A nanobody against replication factor A protein 3: lessons from one binding site

The target is replication factor A protein 3 from Diversisporales, possibly one domain of it, and the binder is a nanobody. In its well-studied relatives, this protein is the smallest subunit of a complex that binds single-stranded DNA. The site poses a mixed chemical problem: a helix offers greasy side chains beside acidic and polar ones, while basic residues lie nearby. A binder must cover the greasy part without leaving charged groups poorly matched.

Every structure and ranking described here is computed; none has been checked at the bench, so each effect is a model's prediction. Numbering runs sequentially along each chain as shown, not by an antibody scheme.

Target sequence: MSDVINKATPRINSTLLSKYRNEVVRLIGRVKESSKNSAVLEASDKGQIRILLSPETILQANKIVEIIGRVRDDHSLQELNTTNFGEEFDLDLYENAVQVAQKYSKLFF

Starting nanobody sequence: EVQLVESGGGLVQAGGSLRLSCVASGIISDFDFAAWYRQPPGNERDWVATIFRDVTRYADSVKGRFTVSRDNAKNTLYLQMNSLEPEDTATYYCWDNDGGIWGQGTLVTVSS

Folding the sequences together gives this model.
Amino acid sequence: MSDVINKATPRINSTLLSKYRNEVVRLIGRVKESSKNSAVLEASDKGQIRILLSPETILQANKIVEIIGRVRDDHSLQELNTTNFGEEFDLDLYENAVQVAQKYSKLFF
Amino acid sequence: EVQLVESGGGLVQAGGSLRLSCVASGIISDFDFAAWYRQPPGNERDWVATIFRDVTRYADSVKGRFTVSRDNAKNTLYLQMNSLEPEDTATYYCWDNDGGIWGQGTLVTVSS
Repeated sequence: MSDVINKATPRINSTLLSKYRNEVVRLIGRVKESSKNSAVLEASDKGQIRILLSPETILQANKIVEIIGRVRDDHSLQELNTTNFGEEFDLDLYENAVQVAQKYSKLFF
Repeated sequence: EVQLVESGGGLVQAGGSLRLSCVASGIISDFDFAAWYRQPPGNERDWVATIFRDVTRYADSVKGRFTVSRDNAKNTLYLQMNSLEPEDTATYYCWDNDGGIWGQGTLVTVSS
């Protein structure tokens, strides 16, 4: 059972991890490598992010996944939920969407 | 929680057409950045089409036959599928950048 808090959860790339420490975020990326309890994803900005996986989560290299997770102090992402997108997702359009959302957020502060 | 609800699937003969619809429950979404995926029986989920603002993109296997679009007045995402082939048989899912959870999908069966 996944405990999903249904609130707006920011979508991020790798450079935004420090901004959202200890917050729950969404990240879509390509799995670079995976082992028991951890994985490395390539985010939409090409940065690599270490993912701390739940024991039941199994990821396959080269697949696109969405991780909902909590950003740790060391900038790893603790997985709370994972969704598989298969082999293709438009990461360059996603990066544009992340950048637009960040500009909009600044205008509201 | 946002739930995506797909509809419009069914049984159709090869060469036929179907239009799939997707709505979001729980919030109003304009589907500014959205996509369609499909999962053939016994296979992994495959990308079909993406729409982001004025940009549309399609998998090679459906290009020229499928069209993704939206209707802002109805807050609905569409997938128009023409010239259907048996290999298009799958459960079709929509994805929305503002949404959260994949829906149950809508089954399309194309008979030869």

In the starting design, the binder's F33 in CDR1 rests against the target's F89, L93, Y94 and A97. From CDR2, F52 lies against L93, N96 and A97, while R57 forms salt bridges with D90 and D92 and touches L93. In CDR3, W95 covers F85 and F89, N97 contacts and hydrogen-bonds R11, and the backbone of G99 hydrogen-bonds R26. The framework adds Y37 and W102 against F85, W47 against E88, and a salt bridge from E44 to K63. This design is the first incumbent, the running best against which each new design is compared.

One design makes two changes in CDR2, F52Q and R57K. It ranks far worse, and the incumbent stays. F52 had covered L93, N96 and A97, and R57 had paired with D90 and D92. The model finds no dependable placement for the new binder, so no replacement contacts can be read. Glutamine is polar where phenylalanine was greasy, which may contribute, but lysine keeps the positive charge and the two effects cannot be separated.

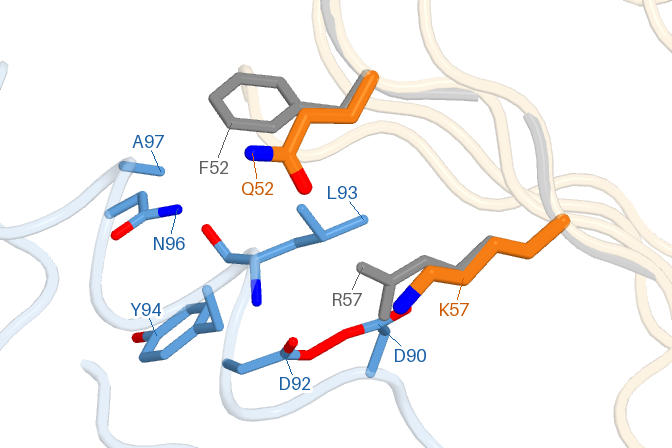
F52Q and R57K, with the new side chains in orange, the old in gray and the target's D90, D92, L93, Y94, N96 and A97 in blue; the variant is laid onto the earlier design's pose. Throughout, dashed lines are the polar contacts of just the one model drawn; the description keeps to bonds found in a majority of the models.

In CDR3, the next design combines N97D and G99S. It ranks far worse than the incumbent, which is kept. N97 had held R11 through both packing and hydrogen bonds, and G99 had offered its backbone to R26. The predicted placement of the new design is too uncertain to show what replaces them. Aspartate's negative charge might be expected to suit R11, so simple charge matching does not explain the result.

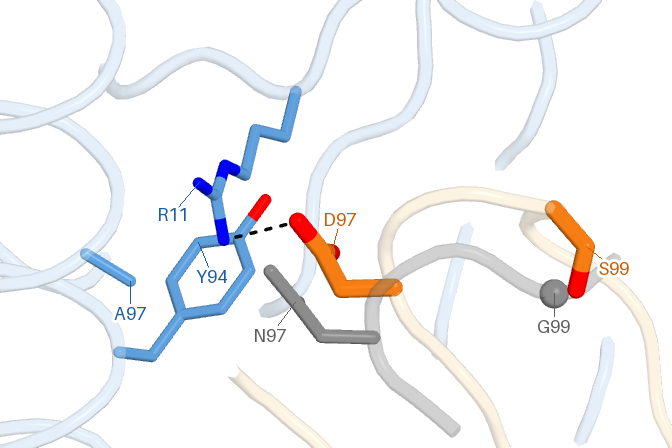
N97D and G99S near the target's R11, Y94 and A97.

F52L is a single change in CDR2. The design ranks far worse, leaving the incumbent in place. L52 still rests against L93 and N96 but no longer reaches A97, while the neighboring R53 gains a hydrogen bond to N96. Leucine is greasy but smaller than phenylalanine and lacks its flat ring, so the likely cost is lost coverage of the helix.

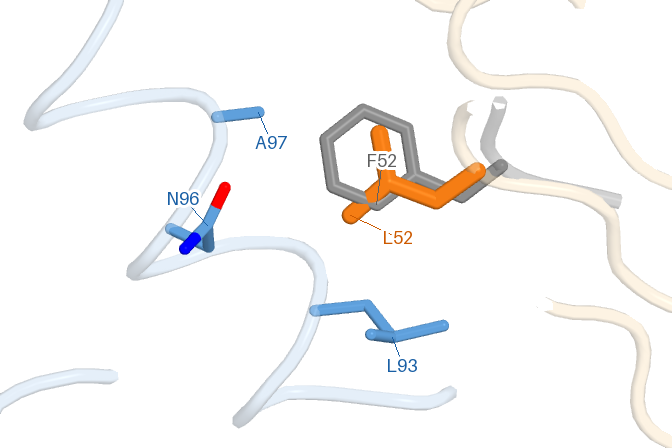
F52L beside the target's L93, N96 and A97.

The next design pairs F33H in CDR1 with T50E in CDR2. It is predicted to destabilize the complex strongly, and the incumbent is unchanged. F33 had touched F89, L93, Y94 and A97, whereas T50 only grazed L93. The new design has no reliable predicted placement. Histidine is more polar than phenylalanine, and glutamate brings negative charge to a site that already holds D90 and D92; either could plausibly hurt, but the pair does not say which does.

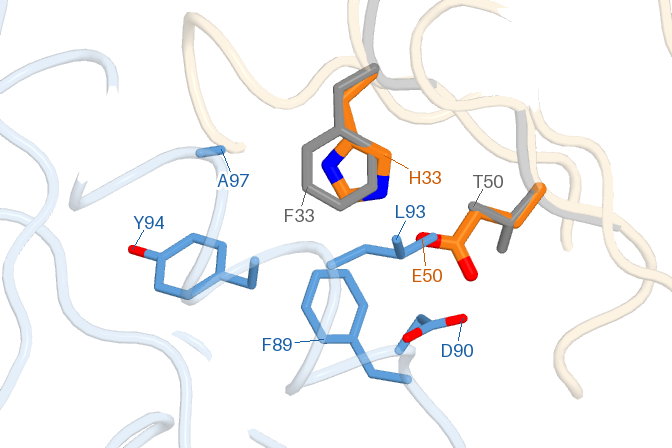
F33H and T50E near the target's F89, D90, L93, Y94 and A97, with the variant laid onto the earlier design's pose.

R57Y in CDR2 joins W95S in CDR3. This design ranks level with the incumbent, which is retained. R57 had paired with D90 and D92, and W95 had covered F85 and F89. Now the binder sits differently on the target: Y57 rests against H75, and S95 makes no lasting contact. The listed contacts do not explain the tie, and because the pose has changed, it is poor evidence that either residue is dispensable in the original one.

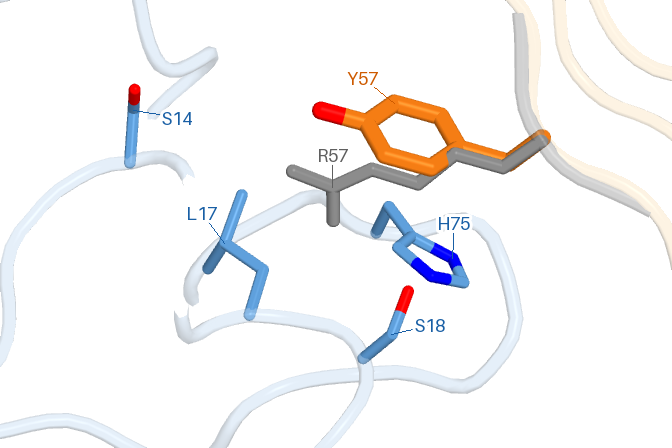
R57Y near the target's S14, L17, S18 and H75, with the old binder laid onto the new pose.

At position 52, the next change is F52E alone. The design ranks far worse, and the incumbent carries on. The phenylalanine had covered L93, N96 and A97; for the glutamate, the model offers no placement worth trusting. A charged side chain is a poor substitute for a greasy ring against L93 and A97, which probably accounts for much of the loss.

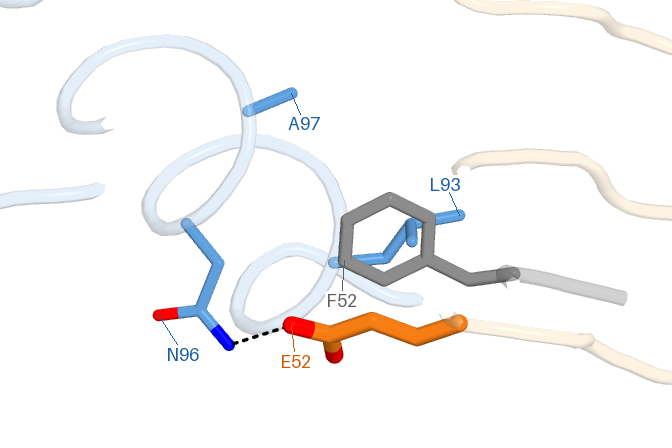
F52E beside the target's L93, N96 and A97.

F33I alters CDR1 alone. It is predicted to destabilize the complex severely, so the incumbent holds. F33 had lain among F89, L93, Y94 and A97, and no dependable contacts can be assigned to I33. Isoleucine is also greasy, so greasiness alone seems insufficient here; the loss of the aromatic ring is a likely reason.

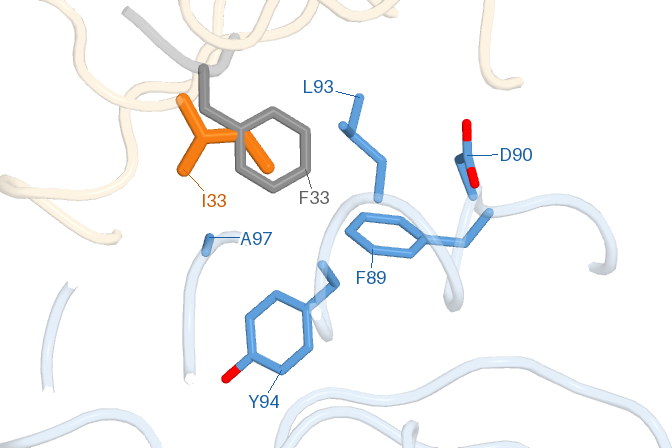
F33I near the target's F89, D90, L93, Y94 and A97.

N97D now appears without a partner. The design ranks far worse than the incumbent, which remains. Yet its contacts look rich: D97 forms a salt bridge with R11, rests against it, and hydrogen-bonds R11 and R26 through its backbone. Elsewhere, V55 gains contact with L93 and W95 with R11. These contacts do not explain the drop. The result does show that a salt bridge in the model is no guarantee of a better ranking.

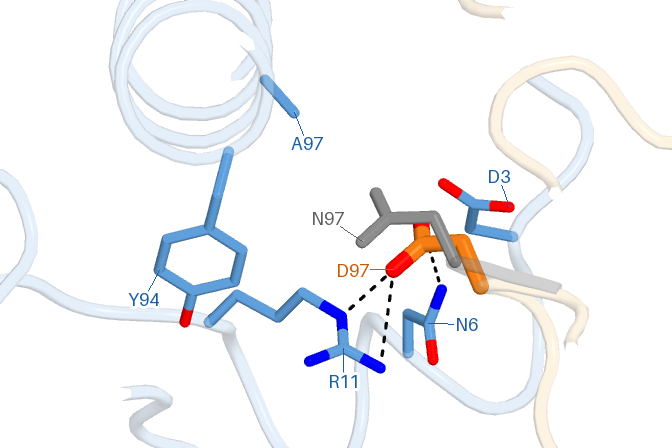
N97D near the target's D3, N6, R11, Y94 and A97.

R57H changes one CDR2 residue. The design ranks far worse, and the incumbent survives. R57 had formed salt bridges with D90 and D92 while touching L93, but the position of H57 cannot be predicted with confidence. Histidine is smaller than arginine and usually carries little positive charge at neutral pH, so weaker pairing with the two acids is a reasonable explanation.

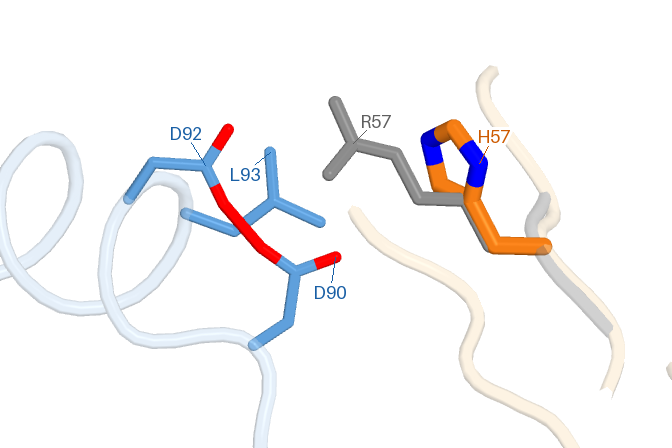
R57H near the target's D90, D92 and L93, with the variant laid onto the earlier design's pose.

The next design brings together F52Y in CDR2 and D98H in CDR3. It ranks better and becomes the incumbent, carrying both changes forward. Y52 keeps the phenylalanine's contacts with L93, N96 and A97 and adds a hydrogen bond to N96. H98 rests against S2, where D98 had no lasting target contact. Tyrosine plausibly helps by keeping the aromatic ring and adding a polar group, but the two changes came together, so neither can claim the gain.

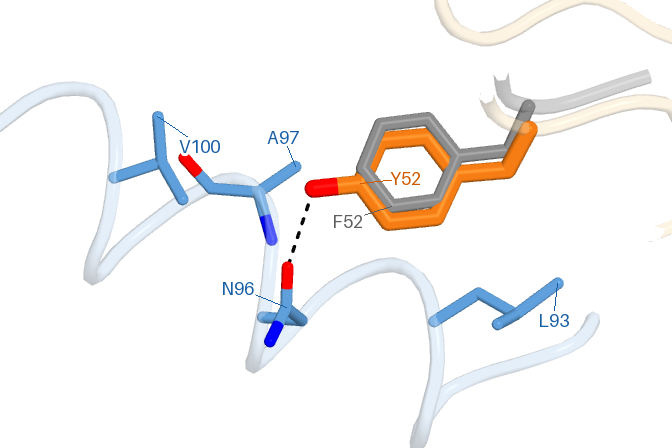
F52Y near the target's L93, N96, A97 and V100.

From this new incumbent, N97F changes CDR3. The design is predicted to stabilize the complex further and takes over as the incumbent. F97 keeps the backbone hydrogen bond to R11 but gives up the asparagine side chain's polar contact. In exchange, it spreads over R11, Y94, A97 and V98, although the binder's F33 loses its contact with F89. The large, greasy ring probably suits this part of the helix better than a small polar side chain.

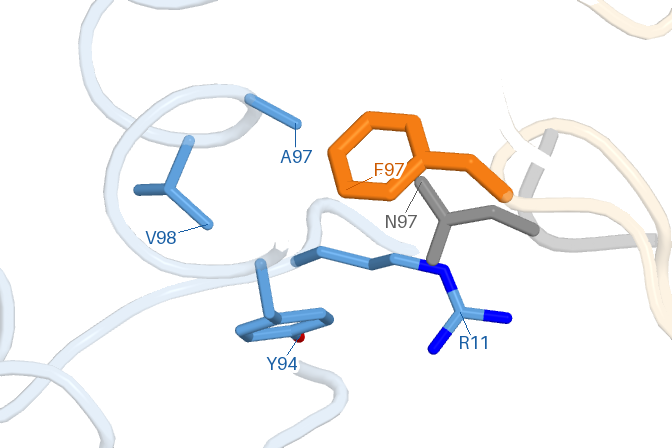
N97F near the target's R11, Y94, A97 and V98.

R53K in CDR2 and W95Y in CDR3 come next. Together they rank far worse, and the incumbent with F97 stays. R53 had only grazed N96 and V100, and K53 has no lasting contact. W95 had covered F85 and F89; Y95 instead hydrogen-bonds R11 and E66. The pose shifts, bringing E44 a hydrogen bond to N84, W47 contact with F89 and V55 contact with L93. It also costs F33 its contact with L93, Y37 its hydrogen bond to the backbone of E88, and Y52 its hydrogen bond to N96. The smaller ring at 95 may cover the phenylalanines less well, though the pairing leaves that unproven.

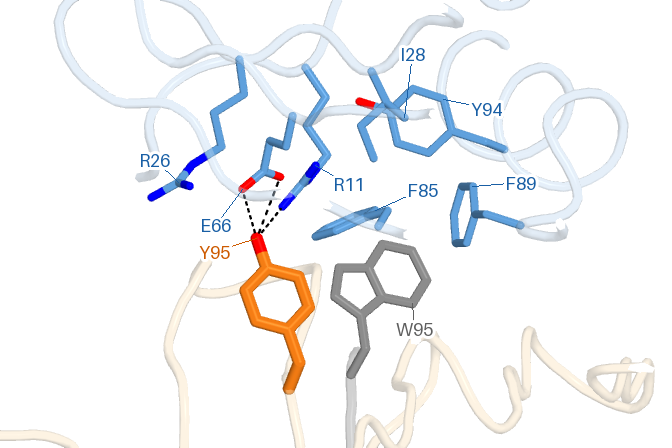
W95Y near the target's R11, R26, I28, E66, F85, F89 and Y94.

Y52R and F97Y change one residue in each of two loops. The design ranks worse, though not drastically so, and the incumbent remains. R52 keeps contact with L93 and A97 and the hydrogen bond to N96, but no longer rests against N96. Y97 holds R11, Y94 and A97 but loses V98. Both losses reduce coverage of the helix, a plausible reason for the lower rank, with the share of each change unknown.

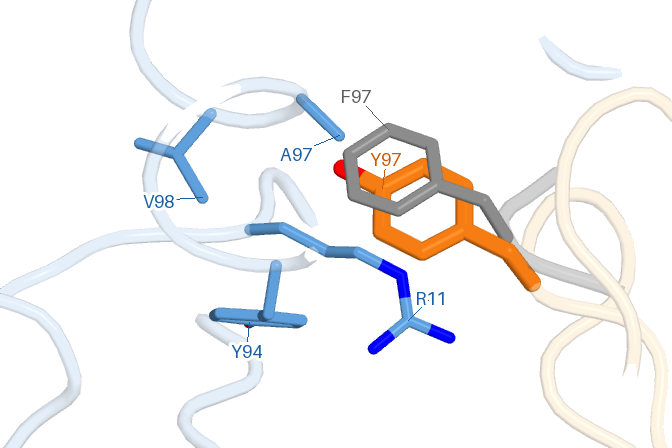
F97Y near the target's R11, Y94, A97 and V98.

R57S is another single change in CDR2. It ranks far worse, so the incumbent is kept. R57 had formed salt bridges with D90 and D92 and touched L93. The model gives no firm placement for S57. Serine is short and uncharged, so it cannot replace arginine's charge pairing, which likely explains the loss.

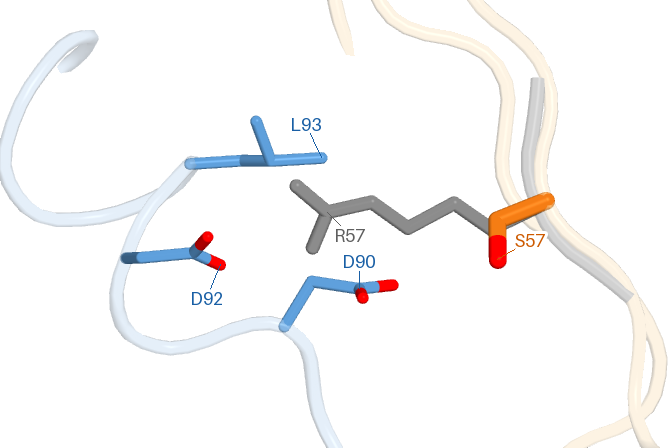
R57S near the target's D90, D92 and L93, with the variant laid onto the earlier design's pose.

The next CDR3 pair is F97D with G99S. This design is predicted to destabilize the complex strongly, and the incumbent stands. F97 had covered R11, Y94, A97 and V98, while G99 now only grazed R11. No trustworthy contacts emerge for either new residue. Swapping a large greasy ring for a small charged group is a likely source of harm, but the pair does not isolate it.

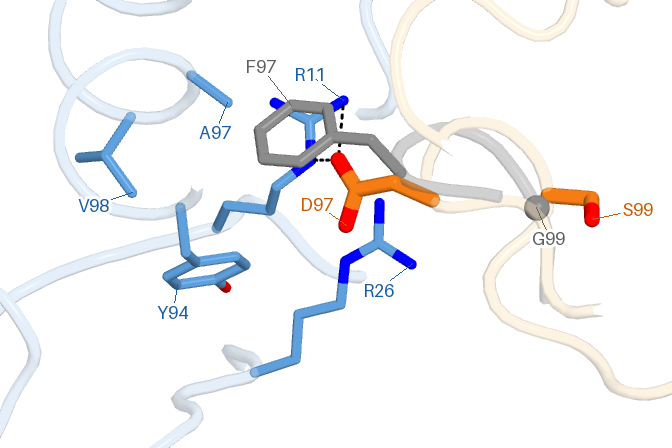
F97D and G99S near the target's R11, R26, Y94, A97 and V98.

T50Y and Y52K both fall in CDR2. The design ranks far worse, leaving the incumbent as it was. In the incumbent, T50 touches and hydrogen-bonds D90, while Y52 covers L93, N96 and A97 and hydrogen-bonds N96. The new side chains have no dependable placement. Lysine lacks the aromatic ring that Y52 lays against the helix, a probable cost, while the effect of the bulkier residue at 50 cannot be separated.

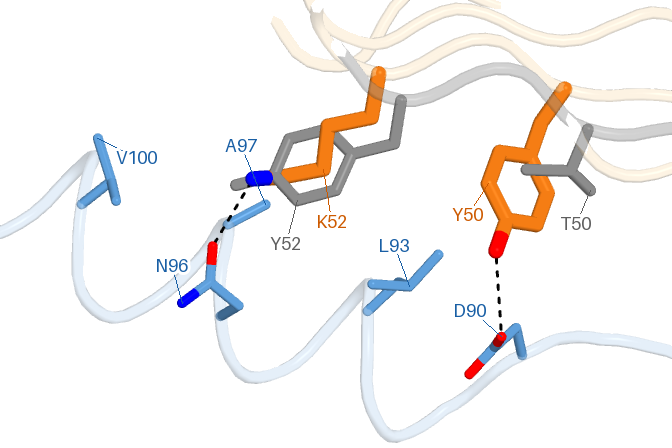
Y52K and T50Y near the target's D90, L93, N96, A97 and V100.

F97S tests a small side chain by itself. The design ranks far worse, and the incumbent endures. S97 keeps its contact and backbone hydrogen bond with R11 but loses Y94, A97 and V98. The pose shifts, and Y52 loses its hydrogen bond to N96. Serine is too small to cover what the phenylalanine covered, which fits the large drop.

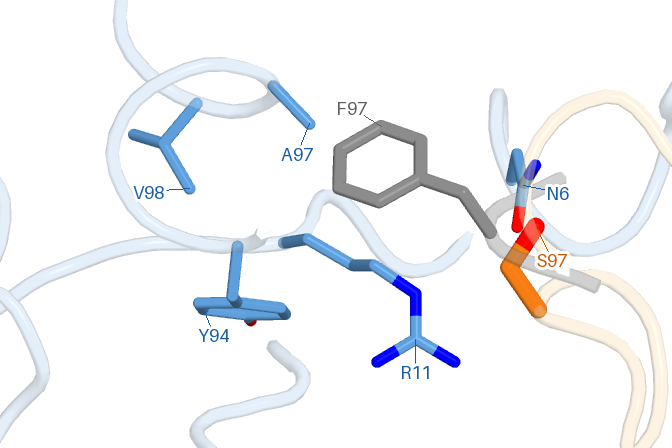
F97S near the target's N6, R11, Y94, A97 and V98.

F97D also stands alone. It ranks far worse than the incumbent, which is not replaced. D97 retains the backbone hydrogen bond to R11 and rests against that residue, but contact with Y94, A97 and V98 is gone. F33 regains F89, while Y52 loses its hydrogen bond to N96. As with serine, the likely problem is lost greasy coverage, which the nearby positive charge of R11 does not make up for.

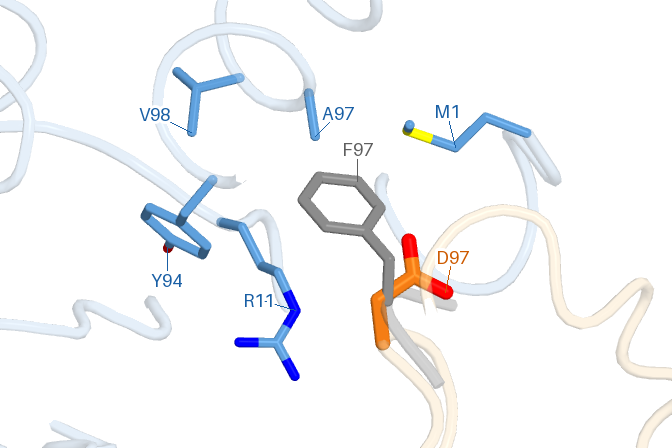
F97D near the target's M1, R11, Y94, A97 and V98.

F33Y in CDR1 is combined with R53N in CDR2. The design ranks worse, and the incumbent is retained. Y33 keeps contact with L93, Y94 and A97, while N53 loses the slight touch R53 had on N96 and V100. W95 gains Y94, but Y52 no longer rests against N96 or A97, and R57 no longer touches L93. The reduced CDR2 coverage may explain the decline; which change causes it is unclear.

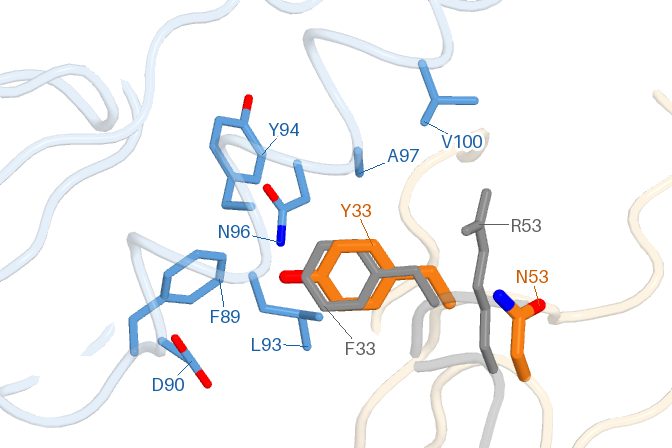
F33Y and R53N near the target's F89, D90, L93, Y94, N96, A97 and V100.

The overall best is therefore the incumbent carrying F52Y, D98H and N97F. It ranks far better than the starting design, and its interface is predicted with confidence.

Final nanobody sequence: EVQLVESGGGLVQAGGSLRLSCVASGIISDFDFAAWYRQPPGNERDWVATIYRDVTRYADSVKGRFTVSRDNAKNTLYLQMNSLEPEDTATYYCWDFHGGIWGQGTLVTVSS

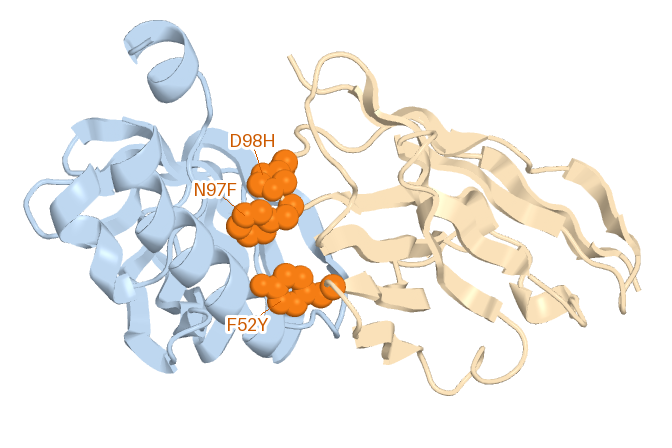
The whole final complex, with the target in pale blue, the binder in pale orange and the side chains that differ from the start as orange spheres.

What the predictions favor is a set of aromatic side chains around the target's helix, anchored by well-placed charge. At binder position 52, an aromatic residue is preferred against L93, N96 and A97. Leucine and glutamate alone rank far worse; glutamine, lysine and arginine also appear in losing designs, but always with a second change. Tyrosine is in the best design, though its gain is shared with D98H.

At position 97, phenylalanine is the clearest improvement, covering R11, Y94, A97 and V98. Aspartate and serine are best avoided: holding R11 alone does not suffice. Tyrosine was tried only alongside Y52R, so its own effect is open. Position 33 also favors phenylalanine. Isoleucine alone ranks far worse, while histidine and tyrosine lost ground only in combination with other changes.

Position 57 favors arginine, which pairs with D90 and D92. Histidine and serine each fail to replace it in the rankings. Lysine was tried only in a pair, and the tie with tyrosine came with W95S and a different pose. Tryptophan at 95 is a sensible choice to keep against F85 and F89, but its replacements never appeared alone.

The evidence is thinner elsewhere. T50 contacts D90 in the best design, and its replacements by glutamate and tyrosine lost only in pairs. Changes at 53 and 99 were likewise never isolated, nor was D98H. The framework contacts from Y37, E44, W47 and W102 were never altered, so they are reasonable to preserve but untested as requirements. For this target, the predictions favor keeping broad aromatic coverage of the helix and the arginine facing its acids, and avoiding small or acidic side chains where that coverage is needed.